Side-chain changes in a minibinder against a Halobacteriales metal-binding protein

The starting design was a helical minibinder of 72 residues, modelled against a metal-binding protein from Halobacteriales.

Target sequence: MRKQELIHVHELLAAVERFCECELGVRVDAPEYESMRVRPHAIHAAKARHETAVFHLAETIDEAMTDAVATEKPAPEMAAD

Starting design: MSLEEIKEILLKLGPKEIVKFLIEEVSPEEFIEILSNDEGKDYILKAFKDNKEAAKELIKAIKKHLEKVIKQ

Predicted complex (target, then binder):
């Protein structure tokens, strides 16, 4: 993958995280990602740093969504949900 | 398949069909390219606004494709 494409993916995941919180109401806590201090537009940061940040963020979002869906999966007999 | 054709197909699909289409019919490179475009990203995310289950599946698909593209 080219570095430019990886940076675009990093931007995508930041937008997905924001979407989960703002539109779905799912809290995404990414302390390992945040500790790296690598923003999507950090064009001078090494490709490997963007790659690591992308994997941390993607994993954290996946876990947050998995937990959120698990909380909602039982459909009660009443019209809840 | 061109990116424009993929976008037109996505406009006709609901959230679960979008995830299935992106996983089954779109290459990893095309998938990332569509989502890297602001218009495609916004459209796809808005389709999942009220469907956490489908959004989870989209996120798993994104993660899976990233692993394939980056490892190559």
């Amino acid at each position: 993958m080219r570095k430019q494409e990886l940076i675009h993916v990093h931007e995508l995941l930041a937008a997905v995280e924001r979407f989960c919180e703002c539109e779905l109401g799912v809290r995404v806590d990414a302390p390992e990602y945040e500790s790296m201090r690598v923003r999507p537009h950090a064009i001078h940061a090494a490709k490997a740093r963007h790659e690591t940040a992308v994997f941390h963020l993607a994993e954290t979002i996946d876990e947050a969504m998995t937990d959120a869906v698990a909380t909602e999966k039982p459909a009660p007999e009443m019209a809840a949900d | 398949m061109s990116l424009e054709e993929i976008k037109e197909i996505l406009l006709k699909l609901g959230p679960k069909e979008i995830v299935k289409f992106l996983i089954e019919e779109v290459s990893p490179e095309e998938f990332i390219e569509i989502l890297s475009n602001d218009e495609g990203k916004d459209y796809i995310l808005k389709a999942f606004k009220d469907n956490k289950e489908a959004a989870k599946e989209l996120i798993k698909a994104i993660k899976k494709h990233l692993e394939k593209v980056i490892k190559q």

Nothing was measured experimentally; all structures and binding effects are computational predictions.

The binder sat on a largely helical, hydrophobic face of the target. Its third helix lay against target H8, V9 and L12, and its fourth against target L12, A15, V16 and F19. The fifth helix spanned the site, with binder K52 near target L24 and V26, binder I59 in the middle, and binder I70 against target M1, L6, E51 and F55.

Trial 1 introduced I32V+F48Y+K52T. Binder I32 had touched target V9, F48 had grazed target F19 and L24, and K52 had lain against target L24, V26 and M65 while forming a salt bridge with E72. The model output was greatly impaired binding. The variant could not be placed reliably, so no contact explained the loss, and the starting design remained the incumbent, the best design so far.

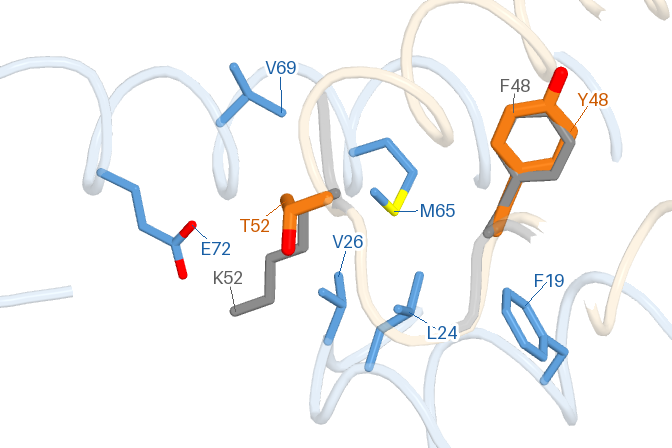
K52T and F48Y overlaid on the starting pose near target F19, L24, V26 and E72, with old side chains gray, new ones orange and target residues blue. Only one of the repeated predictions is pictured each time, with dashes for its possible hydrogen bonds; a bond that most other predictions lack is treated as absent in the text.

Trial 2 combined L45Y+I59V+K63Y. Binder L45 had rested on target V16 and F19, I59 on target V16, I61, D62 and M65, and K63 had formed salt bridges with target E59 and D62. The combination was predicted to be strongly unfavorable for binding. No dependable pose emerged. Altered central packing and the lost positive charge were both plausible causes.

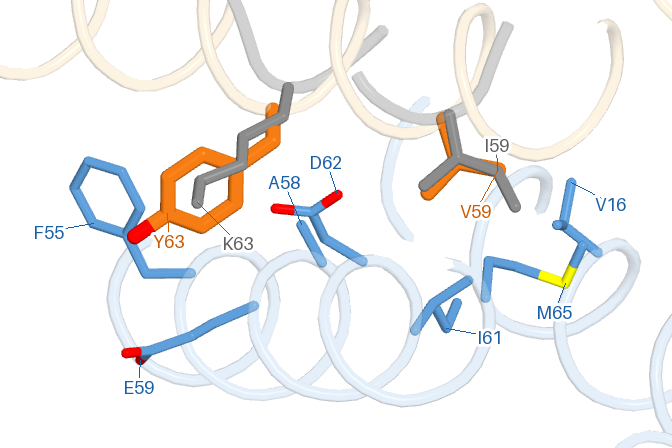
I59V and K63Y beside target V16, E59, I61, D62 and M65.

Trial 3 made L35M+S36T in the third helix, where L35 had touched target L12 and S36 target H8. When introduced into the binder, the pair improved predicted binding, and it was carried forward. M35 still met target L12, while T36 reached target V9 and L12 as well as H8. Threonine's extra methyl group probably suited this nonpolar patch, although neither change was tested alone.

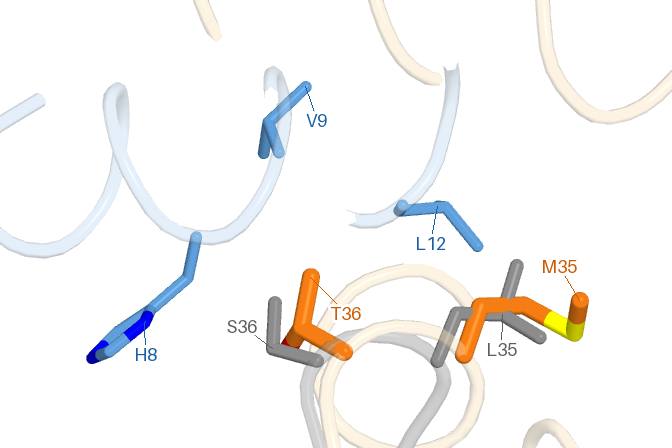
S36T and L35M beside target H8, V9 and L12.

Trial 4 tested V69W near the binder's C terminus, where the valine had contacted target M1. The computed verdict was an impaired binder. The tryptophan touched target M1, E5 and V9, and binder I32 regained a contact with target V9. These gains did not explain the result, though the large ring may have fitted awkwardly.

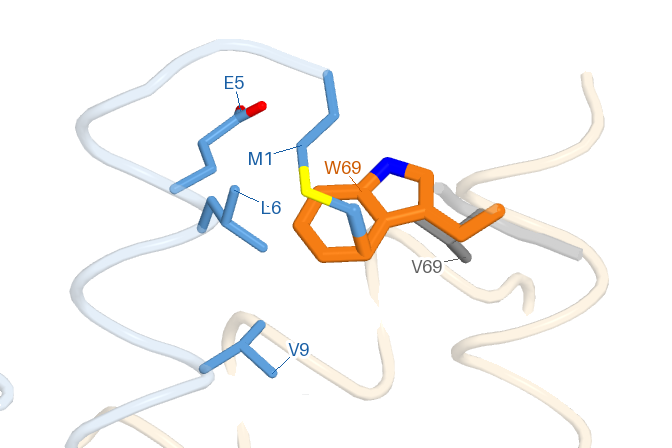
V69W beside target M1, E5, L6 and V9.

Trial 5 placed E53R+K60R+K63R along the fifth helix. Binder E53 had touched target V69, K60 had just reached target D62, and K63 had paired with target E59 and D62. The model returned essentially unaltered binding, and the incumbent stood. R63 kept both salt bridges and also lay against target A58, R53 and R60 made only glancing contact, and binder K52 lost its bridge to target E72. Either basic residue appeared to serve at position 63.

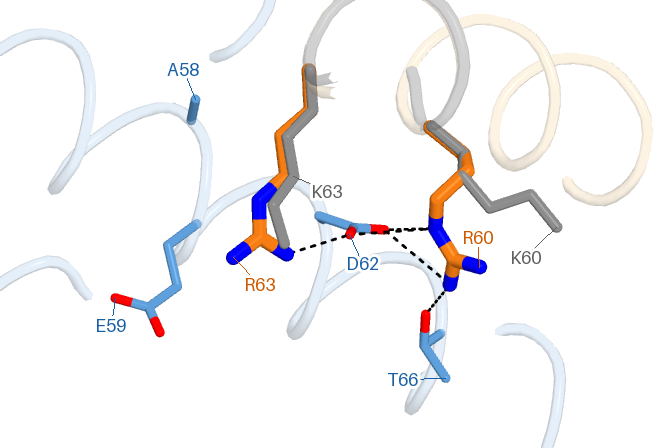
K63R and K60R beside target A58, E59, D62 and T66.

Trial 6 tested K52L alone. In the incumbent, this lysine touched target V26 and formed a salt bridge with target E72. The change was predicted to be neutral for binding and was not kept. Leucine settled against target L24, M65, A68 and V69, suggesting that hydrophobic packing roughly compensated for the lost charge pair.

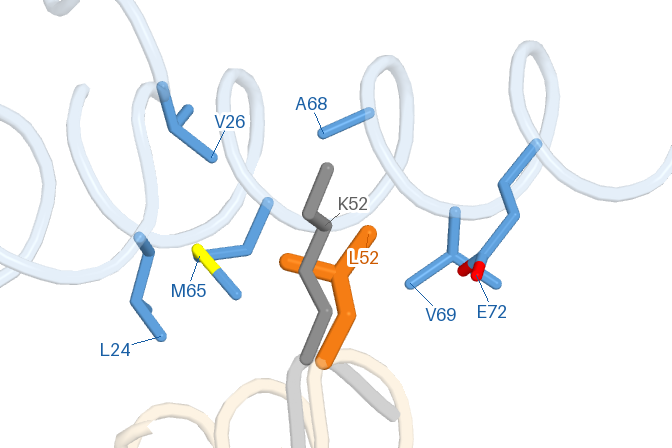
K52L beside target L24, V26, M65, A68, V69 and E72.

Trial 7 introduced K56A+E57M+L66I, also in the fifth helix. Binder K56 had lain across target M65, T66 and V69, E57 had no stable partner, and L66 had touched target V9 and L13. Together these changes improved modelled binding, and all entered the incumbent. A56 touched only target M65, M57 stayed clear of the target, and I66 kept the leucine's partners. Nearby, binder K60 gained a salt bridge with target D62, K63 reached target A58, and E53 exchanged its contact with target V69 for a bridge to target K73. Shortening residue 56 may have let the helix settle better, but its contribution was not isolated.

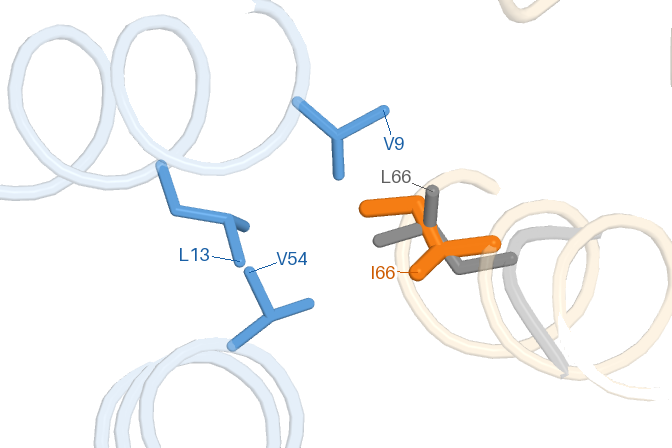
L66I beside target V9, L13 and V54.

Trial 8 paired L45V+I59N. Binder L45 had contacted target F19, and I59 target V16, I61 and M65. The predicted verdict was a severely impaired binder, for which no reliable bound arrangement was found. Burying a polar amide among nonpolar side chains is usually costly, and the shorter residue at 45 may have added to the loss.

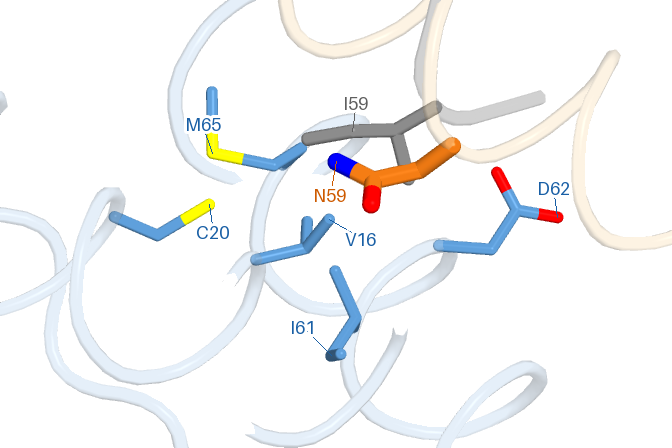
I59N beside target V16, C20, I61, D62 and M65.

Trial 9 applied L45V+F48H+I59Y. Binder L45 and I59 had the same partners as before, and F48 lightly brushed target F19 and L24. The model indicated greatly impaired binding. The pose was too uncertain to assign contacts. Tyrosine may have been too bulky or polar for position 59, while the other changes may have weakened the hydrophobic cover over target F19.

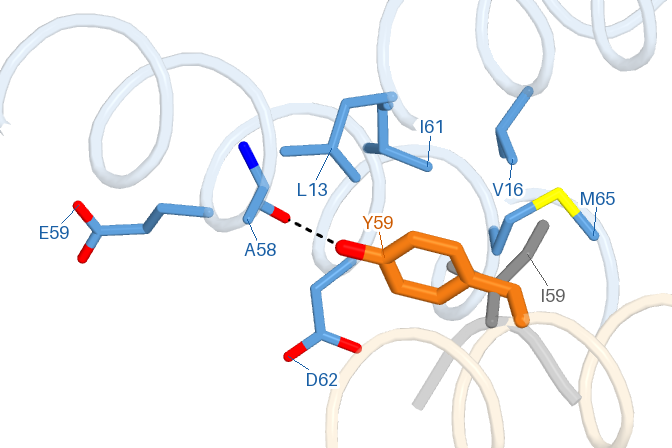
I59Y beside target L13, V16, I61, D62 and M65.

Trial 10 made K41F+E53S. Binder K41, in the fourth helix, had rested on target L12 and A15, and E53 had paired with target K73. The pair was computed to be unfavorable for binding. F41 kept the lysine's contacts and added target V16, whereas S53 only skimmed target V69. Losing the salt bridge may have outweighed the extra packing, or the ring itself may have fitted poorly.

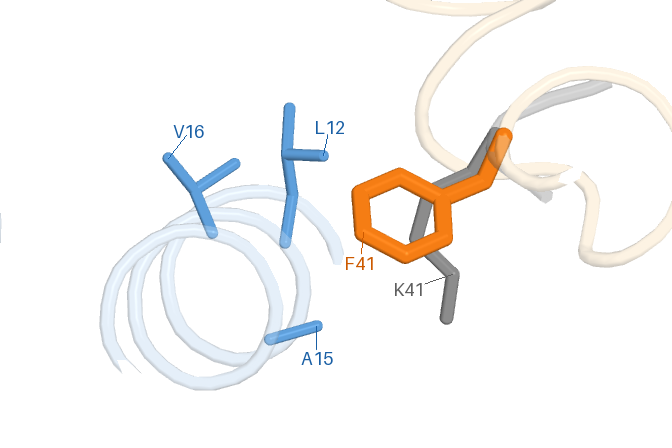
K41F beside target L12, A15 and V16.

Trial 11 repeated K52L on the newer incumbent, whose lysine touched target V26 and both packed against and paired with target E72. In this binder, the change had no appreciable effect on predicted binding and was set aside. Leucine again met target L24, M65, A68 and V69, consistent with an even exchange of charge pairing for nonpolar contact.

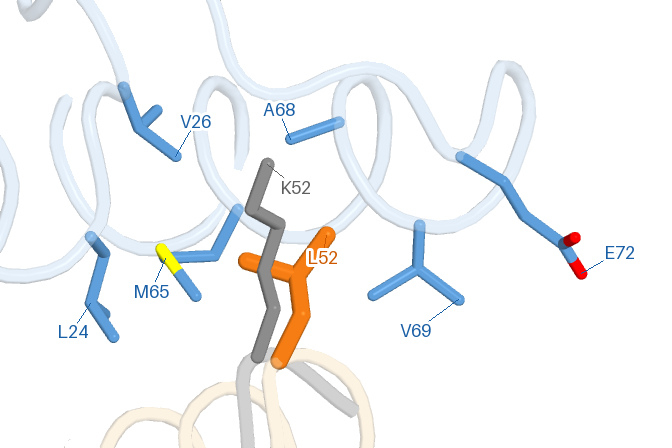
K52L among target L24, V26, M65, A68, V69 and E72.

Trial 12 introduced K60R+H65N in the fifth helix. Binder K60 had formed a salt bridge with target D62, while H65 had no persistent target contact. The computed verdict was an improved binder, which became the incumbent. R60 retained the bridge, packed against target D62 and added a hydrogen bond to target T66; N65 stayed off the interface. Arginine's broad guanidinium group can engage neighboring acceptors at once, a plausible source of the gain, although H65N may have contributed.

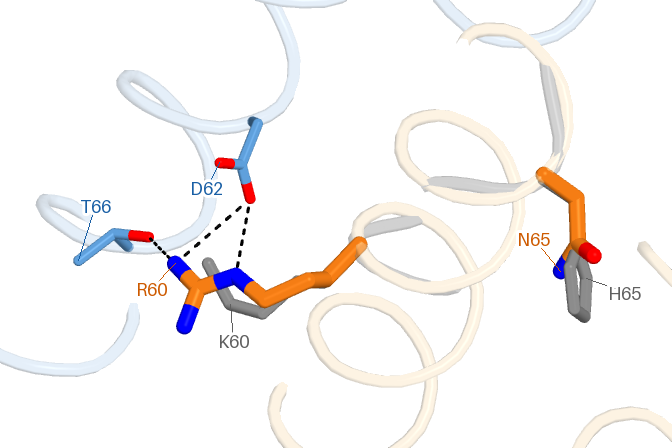
K60R and H65N, shown with target D62 and T66.

Trial 13 tested L11E in the first helix, where the leucine had made no lasting contact with the target. The model output was improved binding, and the change was retained. The glutamate made no steady contact either, but binder F48 now rested on target F19. The contacts offered no direct explanation; a subtle adjustment of the binder's own helices was one possibility.

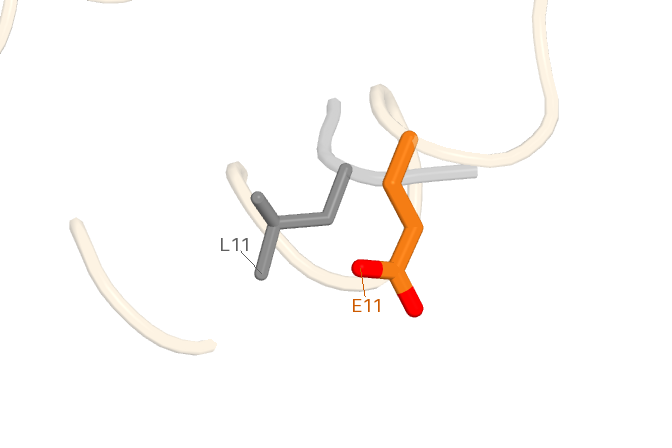
L11E, with no target residue close enough to be drawn.

Trial 14 combined D50L+K52L+I59T. Binder D50, in a loop, had no regular target partner, K52 had touched target L24 and V26, and I59 target V16, I61, D62 and M65. The set was predicted to be strongly unfavorable for binding. L50 remained unengaged, L52 lay against target M65, A68, V69 and E72, and T59 no longer reached target V16. Binder I66 gained target V54, but T36 lost target V9 and L12, and K41 lost target A15. Because K52L alone had been neutral, the smaller, more polar residue at 59 was the likeliest cause, though D50L could not be excluded.

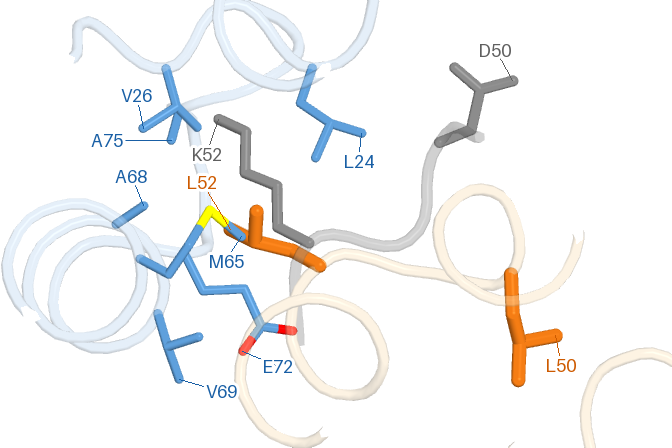
K52L and D50L, shown with target L24, V26, M65, A68, V69 and E72.

Trial 15 made F48L in the fourth helix, replacing the ring that rested on target F19. Once introduced, it left predicted binding about the same, and the incumbent stood. Leucine only grazed target F19 and L24, while binder I66 picked up target V54. The aromatic contact therefore seemed dispensable.

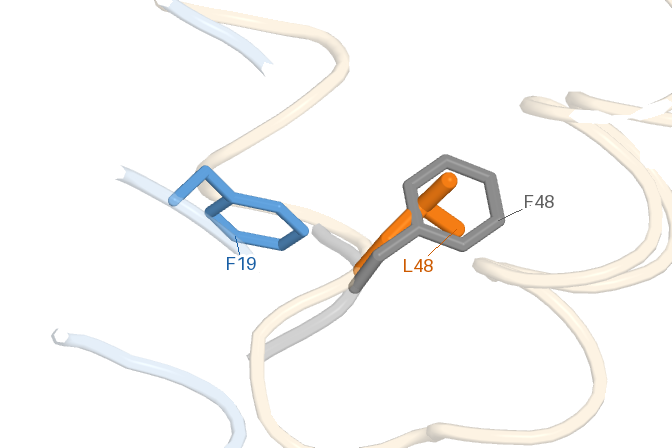
F48L beside target F19.

Trial 16 paired L45I+I59F. Binder L45 had touched target F19, and I59 target V16, I61, D62 and M65. The modelled verdict was an impaired binder. I45 kept target F19, and F59 extended to target F19 and C20, retaining V16, I61 and M65 but leaving D62. Binder F48 lost its contact with target F19. The larger ring may have crowded its neighbors despite having suitably hydrophobic chemistry.

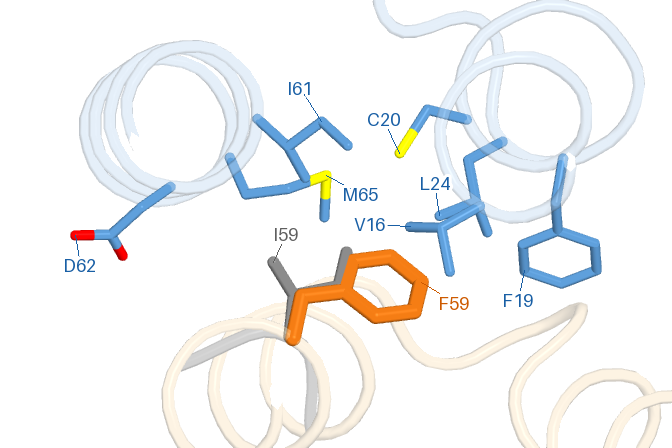
I59F beside target V16, F19, C20, I61 and M65.

Trial 17 introduced D38S+K52L. Binder D38, in the fourth helix, had no stable target contact, and K52 had rested on target L24 and V26. The model reported essentially unaltered binding, and neither change was kept. S38 stayed off the interface, L52 touched target L24, M65, A68, V69 and E72, and binder I59 lost target D62. Broader contact at position 52 again brought no evident benefit.

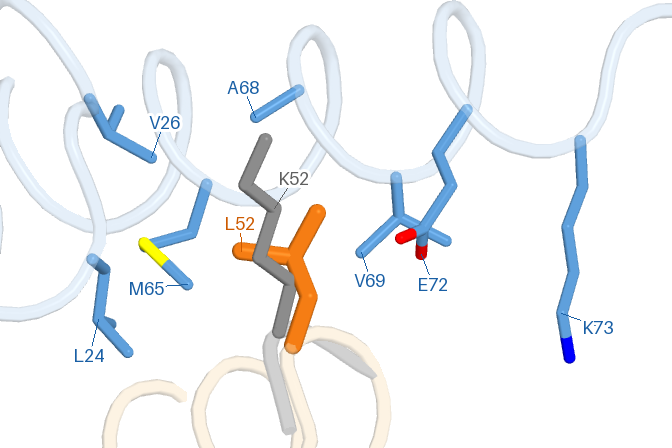
K52L near target L24, M65, A68, V69 and E72.

The best design was the incumbent from trial 13, carrying L11E+L35M+S36T+K56A+E57M+K60R+H65N+L66I. Its predicted binding was far better than that of the starting design, and its interface was modelled with confidence.

Final design: MSLEEIKEILEKLGPKEIVKFLIEEVSPEEFIEIMTNDEGKDYILKAFKDNKEAAAMLIRAIKKNIEKVIKQ

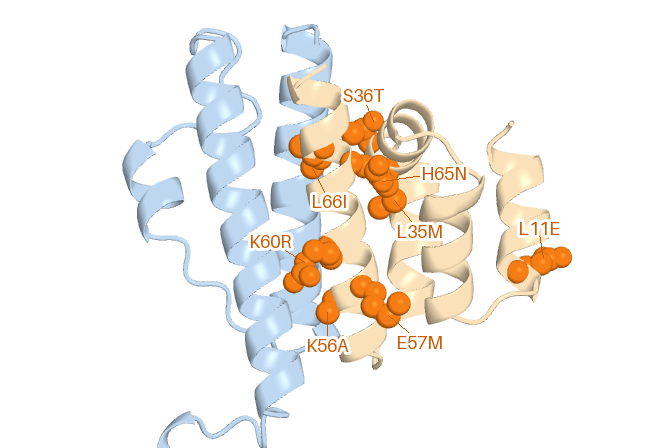
The final complex, with the target pale blue, the binder pale orange and side chains that differ from the start as orange spheres.

Overall, the predictions favored closely fitting hydrophobic side chains flanked by basic ones. At the center, they favored isoleucine at binder position 59, against target V16, I61 and M65. Binder M35, T36 and I66 covered the patch formed by target H8, V9, L12 and L13, binder L45 and F48 covered target F19, and binder V69 and I70 met target M1. Beside these, the preferred design had a small residue at 56, arginine at 60 for target D62 and T66, and a positive charge at 63 for target E59 and D62. Leucine was tolerated at binder positions 48 and 52, and glutamate at 11 was favored despite lying outside the interface.

The predictions disfavored tryptophan at binder position 69, the K41F+E53S pair and the I32V+F48Y+K52T set. They also disfavored every variant that replaced binder I59, whether with a smaller, polar or aromatic side chain, although each of those carried other changes, most often at L45.